# What makes a minibinder better against a HIT domain-containing protein?

The target is a HIT domain-containing protein from Streptomycetaceae, and the sequence here may be just one domain of it.

Target sequence: MARTWADSWEAEWAGEGCAKCAQGRPDEDEWGVRWYADSFADAYLLKRPASPGYSVVVFRGRHVPDPALFTDAEFTGYWSAVRTVGAAIHRVYAPAQINYQCMNNSVAHVHTHVLPRYLDDSGPRTMLPDQAFAGAHSLAPAELLAQLARLKAALR

Starting binder, 87 residues: DLSPMTREILAKMSPEDRARFFEIKAENEALERELLEAVDAGDEERADEAADAMLYGHTDEEIALLRKAYAQYNGGILSLLGINVLL

The predicted pose of the binder on its target:
């Protein structure tokens, strides 16, 4: 079923009912486990990743629905965190490319999908197709623990 | 390795509890090394055993001690293992 803009979008954009604000800064939620944190951002490794290493960086500090609205300090801090996360992912997974997708459509709070791409993935030279996301399965506990340990080590 | 806040909490513990915390931490670090070796070797059974020991192999007393040391973190077992980044 195609998604539609909610009647409440303007309120959500302004920060009413924002799930990212309401969650605080958890170490883990239904979707992911945090492996990076600083003053401006948390990064979560997804438990059901569409590709190996798929992570989400979430802006922290206040509700900001669009990176164009950042202060200079927030802009520098947030994108430095995204860069650090991408560098660690390069070290651990050696992807062919990383796609950085800052869309903020499902939740009107700045976050960036850090989506590693591989030479044999299902979307060569274009976006990873929806089927890769729909077909994703949960990482086994041993795989999750090993990946988290490697990502933590790569943050040096 | 440990945050300044965690180090402060540990300093206020009894010497027995502080020593026990570091024993648990060392045991978990050894399990992590075993896990990574098993994964590198492609040994799924060995990897699963190490993961199970890390996730489910602690007593209630051990979990309580870890929660006390990491009192500022409201996370699950992964946070208590120190596997993910703690603030």
């Amino acid at each position: 079923m195609a998604r539609t803009w909610a009647d409440s979008w303007e309120a959500e954009w302004a920060g009413e009912g924002c799930a990212k604000c309401a969650q605080g800064r958890p170490d883990e939620d239904e979707w992911g486990v945090r492996w990076y944190a600083d003053s401006f951002a948390d990064a979560y490794l997804l438990k059901r990743p569409a590709s190996p290493g798929y992570s989400v960086v979430v802006f922290r500090g206040r509700h900001v629905p669009d990176p164009a609205l950042f202060t200079d300090a927030e802009f520098t801090g947030y994108w430095s965190a995204v860069r650090t996360v991408g560098a660690a992912i390069h070290r651990v997974y050696a992807p062919a490319q990383i796609n950085y997708q800052c869309m903020n459509n499902s939740v009107a709070h700045v976050h960036t999908h850090v989506l590693p791409r591989y030479l044999d993935d299902s979307g060569p030279r274009t976006m990873l197709p929806d089927q890769a996301f729909a077909g994703a399965h949960s990482l086994a506990p041993a795989e999750l623990l090993a990946q988290l340990a490697r990502l933590k080590a790569a943050l040096r | 390795d440990l945050s300044p806040m965690t180090r402060e909490i540990l300093a206020k513990m009894s010497p027995e509890d502080r020593a026990r915390f570091f024993e648990i931490k060392a045991e978990n670090e050894a399990l992590e090394r075993e896990l990574l070796e098993a994964v590198d070797a492609g040994d799924e059974e060995r990897a699963d055993e190490a993961a199970d020991a890390m996730l489910y192999g602690h007593t209630d007393e051990e979990i309580a001690l870890l929660r006390k040391a990491y009192a500022q973190y409201n996370g699950g077992i992964l946070s208590l293992l120190g596997i993910n980044v703690l603030l």

Everything below, structures and outcomes alike, is a computed prediction of how binding changes, not a measurement.

## Helices 2, 3 and 5 against the target's helical face

Round 1 combined two helix 3 mutations, alanine 47 to methionine and alanine 51 to glutamate. The modelled interface deteriorated sharply, so the parent sequence stayed. Binder Ala51 had rested against target Ala142, with Ala47 only grazing it. The variant had no settled placement, leaving no new contacts to read. Glutamate's charge probably suits a nonpolar alanine neighbour poorly.

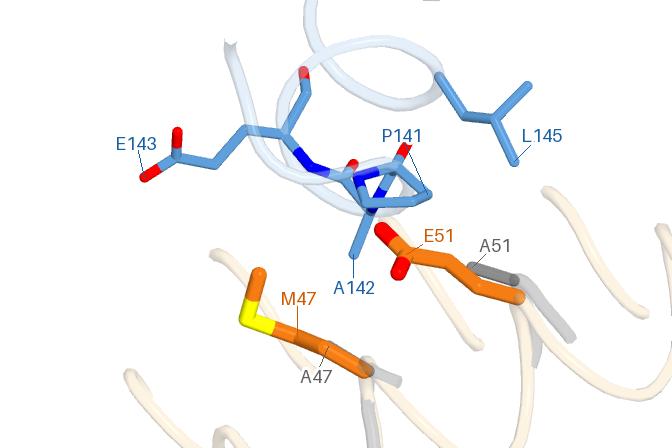
Alanine 51 to glutamate and alanine 47 to methionine, laid onto the earlier pose near target Pro141, Ala142, Glu143 and Leu145 (old side chains gray, new ones orange, target residues blue). Here and below, any dashes link polar atoms that lie close in one sampled model; only those that persist from model to model count as bonds in the text.

Round 2 changed aspartate 40 to tyrosine, asparagine 84 to tryptophan and leucine 86 to arginine. Again the modelled interface deteriorated sharply, and the parent sequence was retained. Asp40 on helix 2 had formed a salt bridge with target Arg150, and the Asn84 side chain had hydrogen-bonded to the backbone of target Asp27; Leu86 had no steady contact. The model could not place the variant reliably. Tyrosine cannot replace aspartate's negative charge, which may be part of the problem.

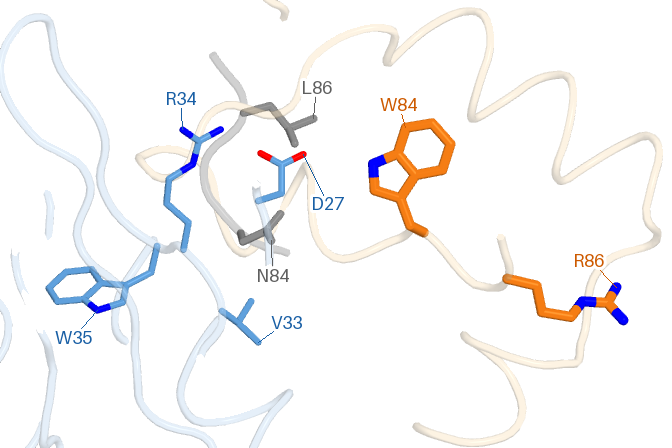
Asparagine 84 to tryptophan and leucine 86 to arginine, laid onto the earlier pose near target Asp27, Val33, Arg34 and Trp35.

Round 3 paired alanine 51 to isoleucine with isoleucine 83 to tyrosine. This pair also made the modelled interface much worse, and neither mutation was kept. In the parent sequence, Ala51 touched target Ala142 while Ile83, on helix 5, packed against target Leu145 and Leu148. No dependable pose emerged for the variant. Both new side chains are larger, so crowding is a reasonable guess.

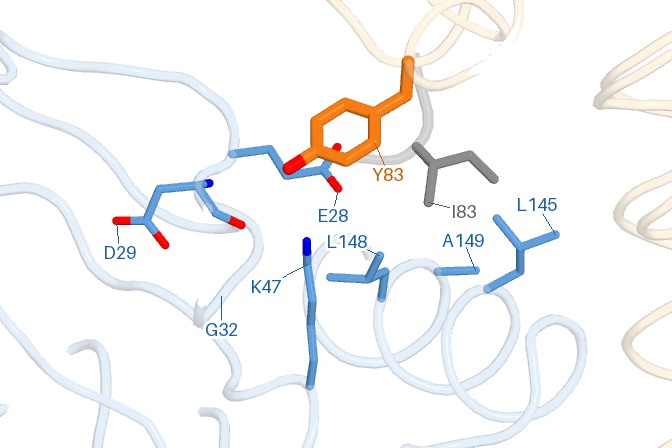
Isoleucine 83 to tyrosine, laid onto the earlier pose near target Glu28, Asp29, Gly32, Lys47, Leu145, Leu148 and Ala149.

Round 4 joined valine 39 to tyrosine, on helix 2, with aspartate 48 to isoleucine, on helix 3. The modelled interface deteriorated sharply, so the parent sequence carried on. Oddly, Tyr39 gained contacts: it packed on target Ala142, Glu143 and Ala146, and its side chain hydrogen-bonded to the backbone of Glu143. Position 48 still only brushed target Ala142. Binder Glu32 gained a salt bridge with target Lys152, while Val85 lost its packing on target Trp35. These contacts don't explain so large a drop.

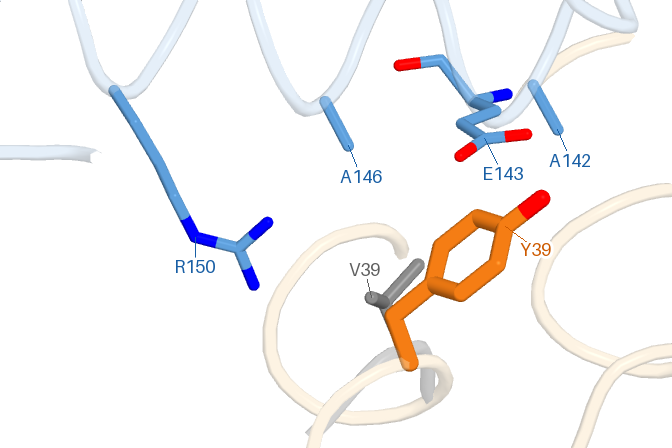
Valine 39 to tyrosine, near target Ala142, Glu143, Ala146 and Arg150.

## Helix 5 and the loop before it, near target Arg34 and Asp27

Round 5 introduced isoleucine 77 to glutamate and valine 85 to glutamate. The modelled interface improved, and this double mutant became the parent sequence. Val85 had packed on target Trp35 and Tyr36; Glu85 instead packed on target Arg34 and formed a salt bridge with it. Glu77 came only lightly near target Asp27. The pose shifted too: binder Tyr70 gained a hydrogen bond to Arg34, while Ile83 lost its packing on target Leu148. Opposite charges at Glu85 and Arg34 probably helped, though the two mutations were not separated.

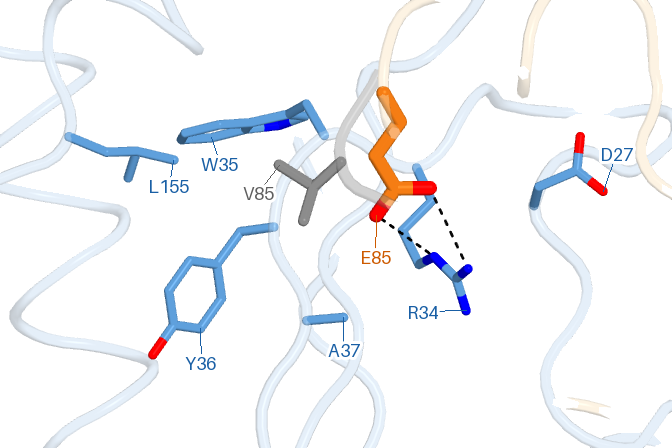
Valine 85 to glutamate, near target Asp27, Arg34, Trp35, Tyr36, Ala37 and Leu155.

Round 6 tested leucine 78 to phenylalanine with glycine 82 to aspartate. The modelled interface deteriorated sharply, and both were dropped. In the shifted pose, Leu78 packed on target Asp27 and the Gly82 backbone hydrogen-bonded to that same residue. The variant lacked a trustworthy pose. A second aspartate beside Asp27 would bring like charges together, a plausible source of trouble.

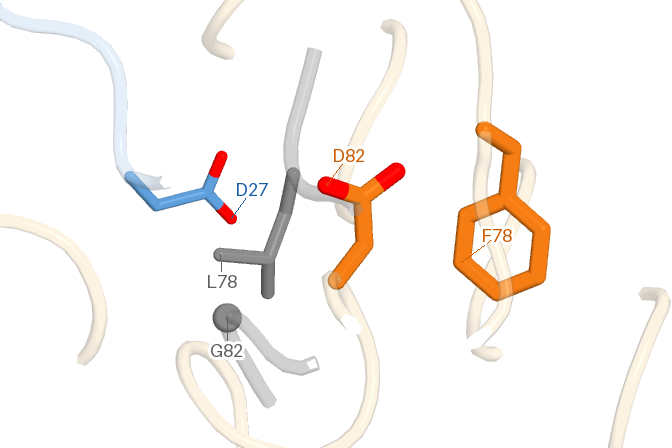
Glycine 82 to aspartate and leucine 78 to phenylalanine, near target Asp27.

Round 7 put acidic residues at two lightly used positions: tyrosine 73 to glutamate and leucine 87 to aspartate. The modelled interface became much worse, leaving the parent sequence in place. Tyr73, on helix 4, had grazed target Arg25, and Leu87, at the chain's end, had grazed target Lys152. The variant never settled into a clear pose. Acids near basic residues might have looked promising, and such slight starting contacts don't explain the result.

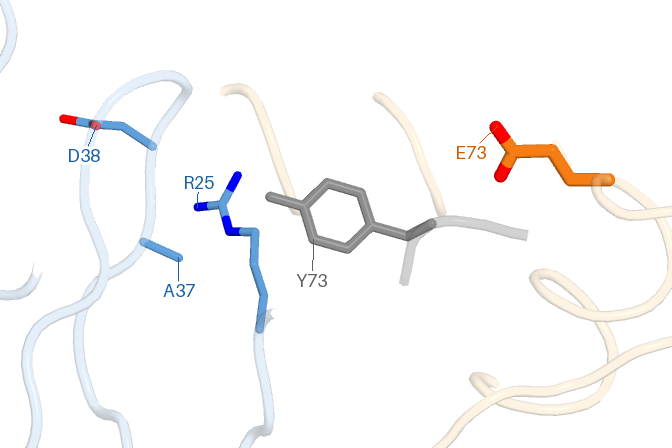
Tyrosine 73 to glutamate, laid onto the earlier pose near target Arg25, Ala37 and Asp38.

Round 8 combined leucine 35 to alanine, valine 39 to isoleucine and tyrosine 70 to arginine. The modelled interface deteriorated sharply, so none was adopted. Leu35, on helix 2, had packed on target Ala142, Leu145 and Ala146; Ala35 kept no steady contact. Ile39 touched the target as lightly as valine had. Arg70 gained a salt bridge with target Asp27 and a side-chain hydrogen bond to the backbone of Arg25, but sat near the like charge of Arg34. The smaller side chain at 35 is one likely contributor, not an isolated cause.

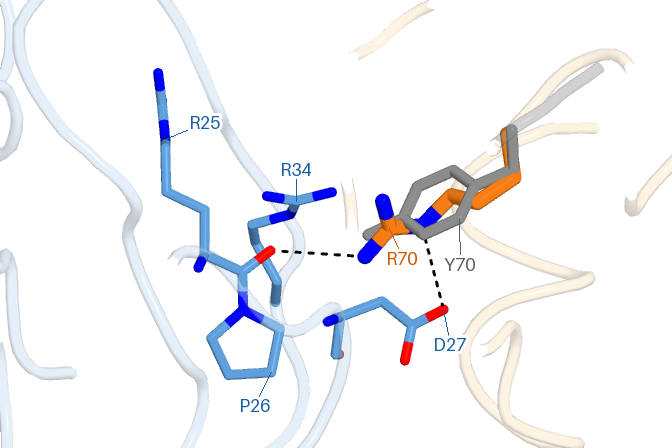
Tyrosine 70 to arginine, near target Arg25, Pro26, Asp27 and Arg34.

Round 9 made two conservative swaps, serine 79 to threonine and leucine 81 to methionine. The modelled interface improved, and both entered the parent sequence. Thr79 kept the hydrogen bonds to target Asp27 and Glu28 but shifted its packing from Glu28 to Asp27. Met81 held the same neighbours as leucine: target Glu28, Val33, Leu144 and Leu145. Asn74 lost its hydrogen bond to the backbone of target Arg25. Keeping similar polarity and size may explain why the contacts survived, but not why the prediction rose.

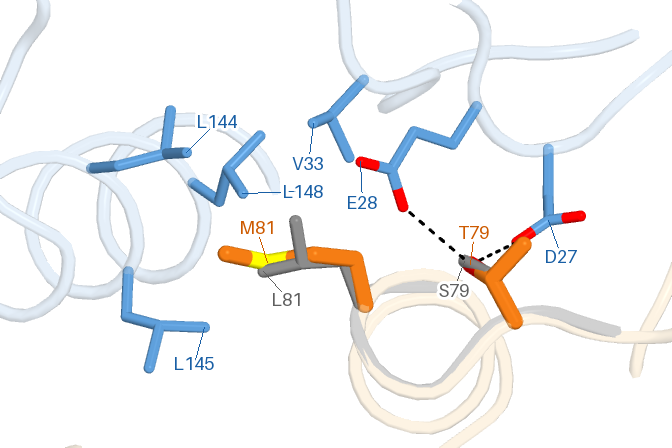
Leucine 81 to methionine and serine 79 to threonine, near target Asp27, Glu28, Val33, Leu144, Leu145 and Leu148.

Round 10 brought methionine 54 to tryptophan and asparagine 74 to aspartate. The modelled interface deteriorated sharply, and the parent sequence held. Trp54, on helix 3, still packed on target Leu145, and Asp74 gained a backbone-to-backbone hydrogen bond with target Arg25. Elsewhere, though, Glu32 came off target Ala149, Leu35 off Ala146, and Gly82 lost its backbone hydrogen bond to Asp27. Tryptophan's bulk may have disturbed the helical packing.

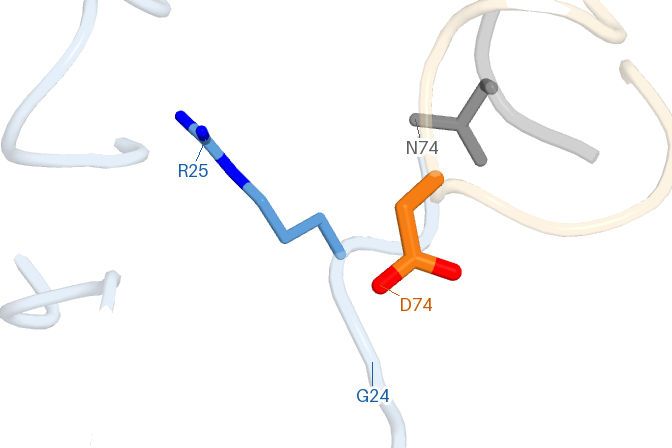
Asparagine 74 to aspartate, near target Gly24 and Arg25.

Round 11 changed neighbours on helix 5: asparagine 84 to aspartate and glutamate 85 to aspartate. The modelled interface became much worse, so neither was retained. Asp85 kept both the packing and the salt bridge with target Arg34. Asp84 kept its backbone hydrogen bond to target Lys152 and added a salt bridge there, but lost asparagine's packing on target Leu145. A charge is probably less at home beside that leucine, though this hardly accounts for the size of the fall.

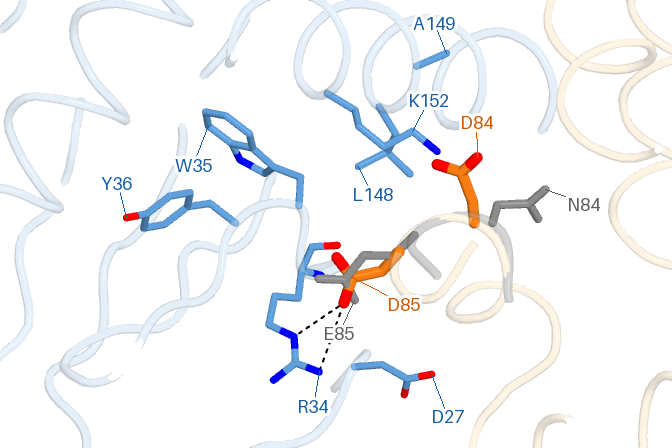
Glutamate 85 to aspartate and asparagine 84 to aspartate, near target Asp27, Arg34, Trp35, Tyr36, Leu148, Ala149 and Lys152.

## Helices 2 and 3 around target Ala142 and Leu145

Round 12 placed two aromatics, leucine 36 to tryptophan and alanine 51 to tyrosine. The modelled interface deteriorated sharply, and the parent sequence remained. Leu36 had packed on target Ala146 and Arg150, and Ala51 on target Ala142. With the aromatics in, no firm pose was found. Both are much bulkier than what they replaced, so a clash seems likely.

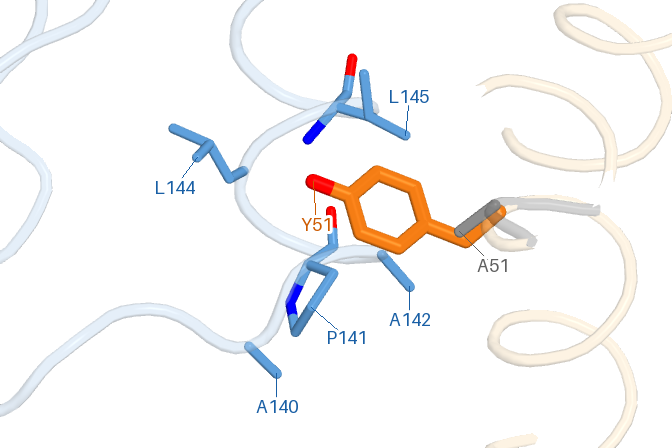
Alanine 51 to tyrosine, laid onto the earlier pose near target Ala140, Pro141, Ala142, Leu144 and Leu145.

Round 13 paired alanine 51 to glutamine with threonine 79 to histidine. The modelled interface again became much worse, and both were discarded. Gln51 actually gained contacts, packing on target Pro141 and Leu145 and using its side chain to hydrogen-bond to the backbone of Ala142. His79 kept its hydrogen bonds to target Asp27 but lost the one to Glu28. Extra contacts at 51 evidently did not rescue the pair, and the contact list gives no full explanation.

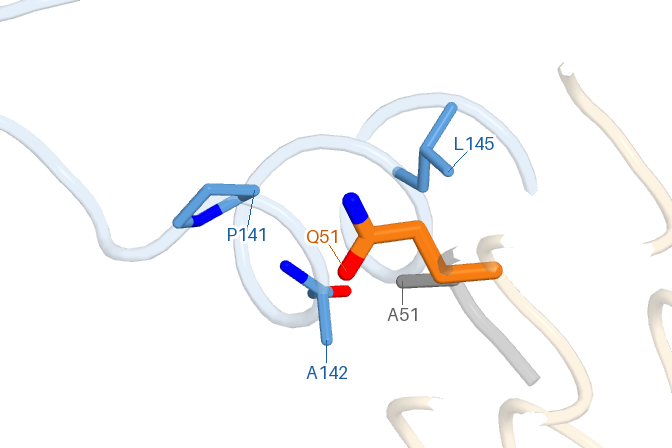
Alanine 51 to glutamine, near target Pro141, Ala142 and Leu145.

Round 14 joined glutamate 32 to isoleucine and leucine 55 to phenylalanine. The modelled interface held about level, so the parent sequence was left unchanged. Ile32 lost the salt bridge with target Lys152 and only skimmed Ala149, while Phe55 packed on target Leu145 just as leucine had. Elsewhere, Met81 lost its packing on Leu145. Another nonpolar side chain at 55 apparently suits that leucine.

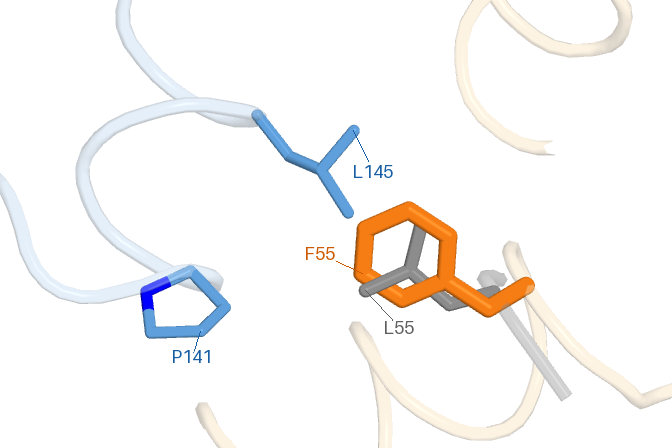
Leucine 55 to phenylalanine, near target Pro141 and Leu145.

## Helix 5 and the binder's first residue

Round 15 tried leucine 36 to phenylalanine with glutamate 85 to lysine. The modelled interface deteriorated sharply, and the parent sequence stood. Leu36 had packed on target Ala146 and Arg150, while Glu85 had its salt bridge with target Arg34. The variant's pose was too uncertain to read. Lysine would set a positive charge against Arg34, a likely penalty, although the change at 36 may share the blame.

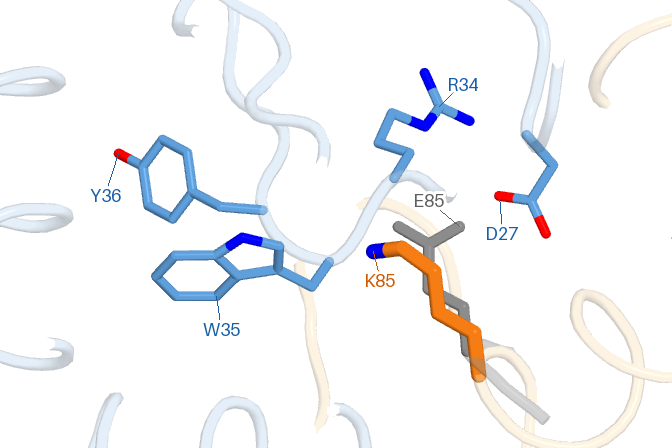
Glutamate 85 to lysine, near target Asp27, Arg34, Trp35 and Tyr36.

Round 16 combined aspartate 1 to asparagine, asparagine 74 to threonine and glutamate 85 to threonine. The modelled interface improved, and all three joined the parent sequence. Asn1 gave up a salt bridge with target Arg156, and Thr74 touched Arg25 and Arg34 only lightly. Thr85 lost the salt bridge with Arg34, but its side chain hydrogen-bonded to that residue's backbone and it packed on Arg34 and Leu148. Binder Met5 also gained a backbone-to-backbone hydrogen bond with target Ala37. Threonine's mix of polar and nonpolar character may suit this spot, but no single mutation can claim the gain.

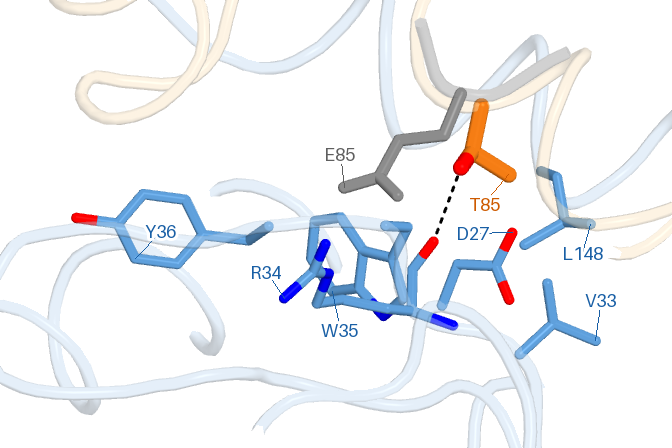
Glutamate 85 to threonine, near target Asp27, Val33, Arg34, Trp35, Tyr36 and Leu148.

## Helices 2 and 3 once more

Round 17 paired glutamate 32 to lysine with alanine 51 to methionine. The modelled interface deteriorated sharply, so the parent sequence was kept. Glu32 had packed on target Ala149 and formed a salt bridge with Lys152; Ala51 had packed on Ala142. The variant's position on the target was unresolved. Lysine facing Lys152 swaps attraction for likely repulsion.

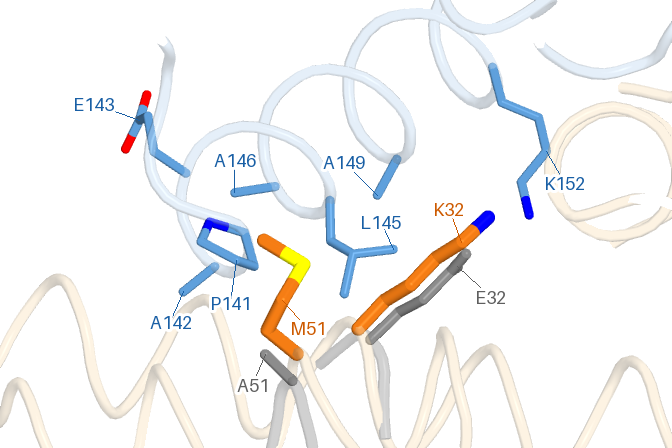
Alanine 51 to methionine and glutamate 32 to lysine, laid onto the earlier pose near target Pro141, Ala142, Glu143, Leu145, Ala146, Ala149 and Lys152.

Round 18 combined alanine 47 to leucine, alanine 51 to leucine and asparagine 84 to histidine. The modelled interface deteriorated, plainly but less severely than in most failed rounds, and the parent sequence was unchanged. Leu47 and Leu51 both packed on target Ala142, with Leu51 also reaching Pro141, and His84 kept asparagine's contacts. Leu35, however, lost its packing on Ala142. The larger leucines may have pushed it aside.

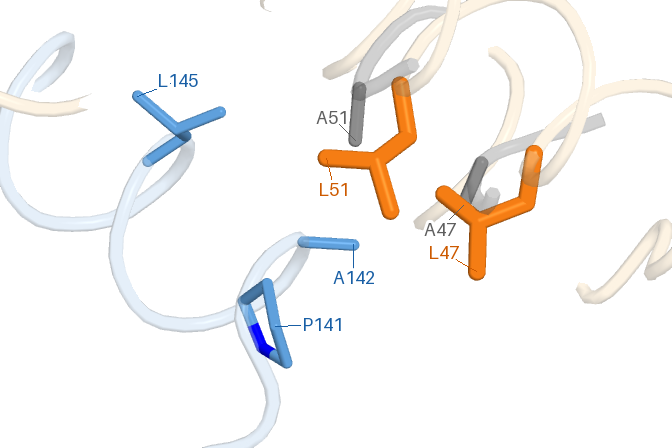
Alanine 51 to leucine and alanine 47 to leucine, near target Pro141, Ala142 and Leu145.

The best design was therefore the one from round 16, predicted to be far better than the start.

Final binder: NLSPMTREILAKMSPEDRARFFEIKAENEALERELLEAVDAGDEERADEAADAMLYGHTDEEIALLRKAYAQYTGGELTLMGINTLL

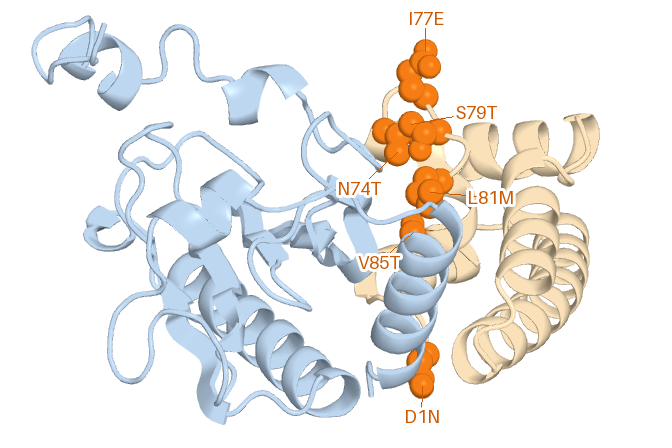
The whole final complex, with the target pale blue, the binder pale orange, and side chains that differ from the start as orange spheres.

## What this target wants from a binder

The predictions favor a nonpolar core on helices 2 and 3: Leu35, Leu36, Met54 and Leu55 facing target Ala142, Leu145, Ala146 and Arg150. Phenylalanine at 55 was tolerated alongside another change. Aromatics at 36 are best avoided, though they were never tested alone. Position 51 favors small alanine: all six larger replacements, polar or not, came in losing combinations.

Around that core, acids suit the basic residues: Asp40 with target Arg150, and Glu32 with Lys152. The latter seems helpful rather than essential, since isoleucine at 32 came out level; lysine there looks risky.

On helix 5, position 85 favors glutamate or, better in combination, threonine beside target Arg34; lysine is a poor bet. Met81 supplies nonpolar contact, and Asn84 is best left alone, as every tested change there sat in a losing set. Thr79 in the preceding loop suits target Asp27 and Glu28, where added negative charge, as at position 82, is best avoided. Finally, more contacts did not reliably mean a better prediction, so preserve the overall fit first.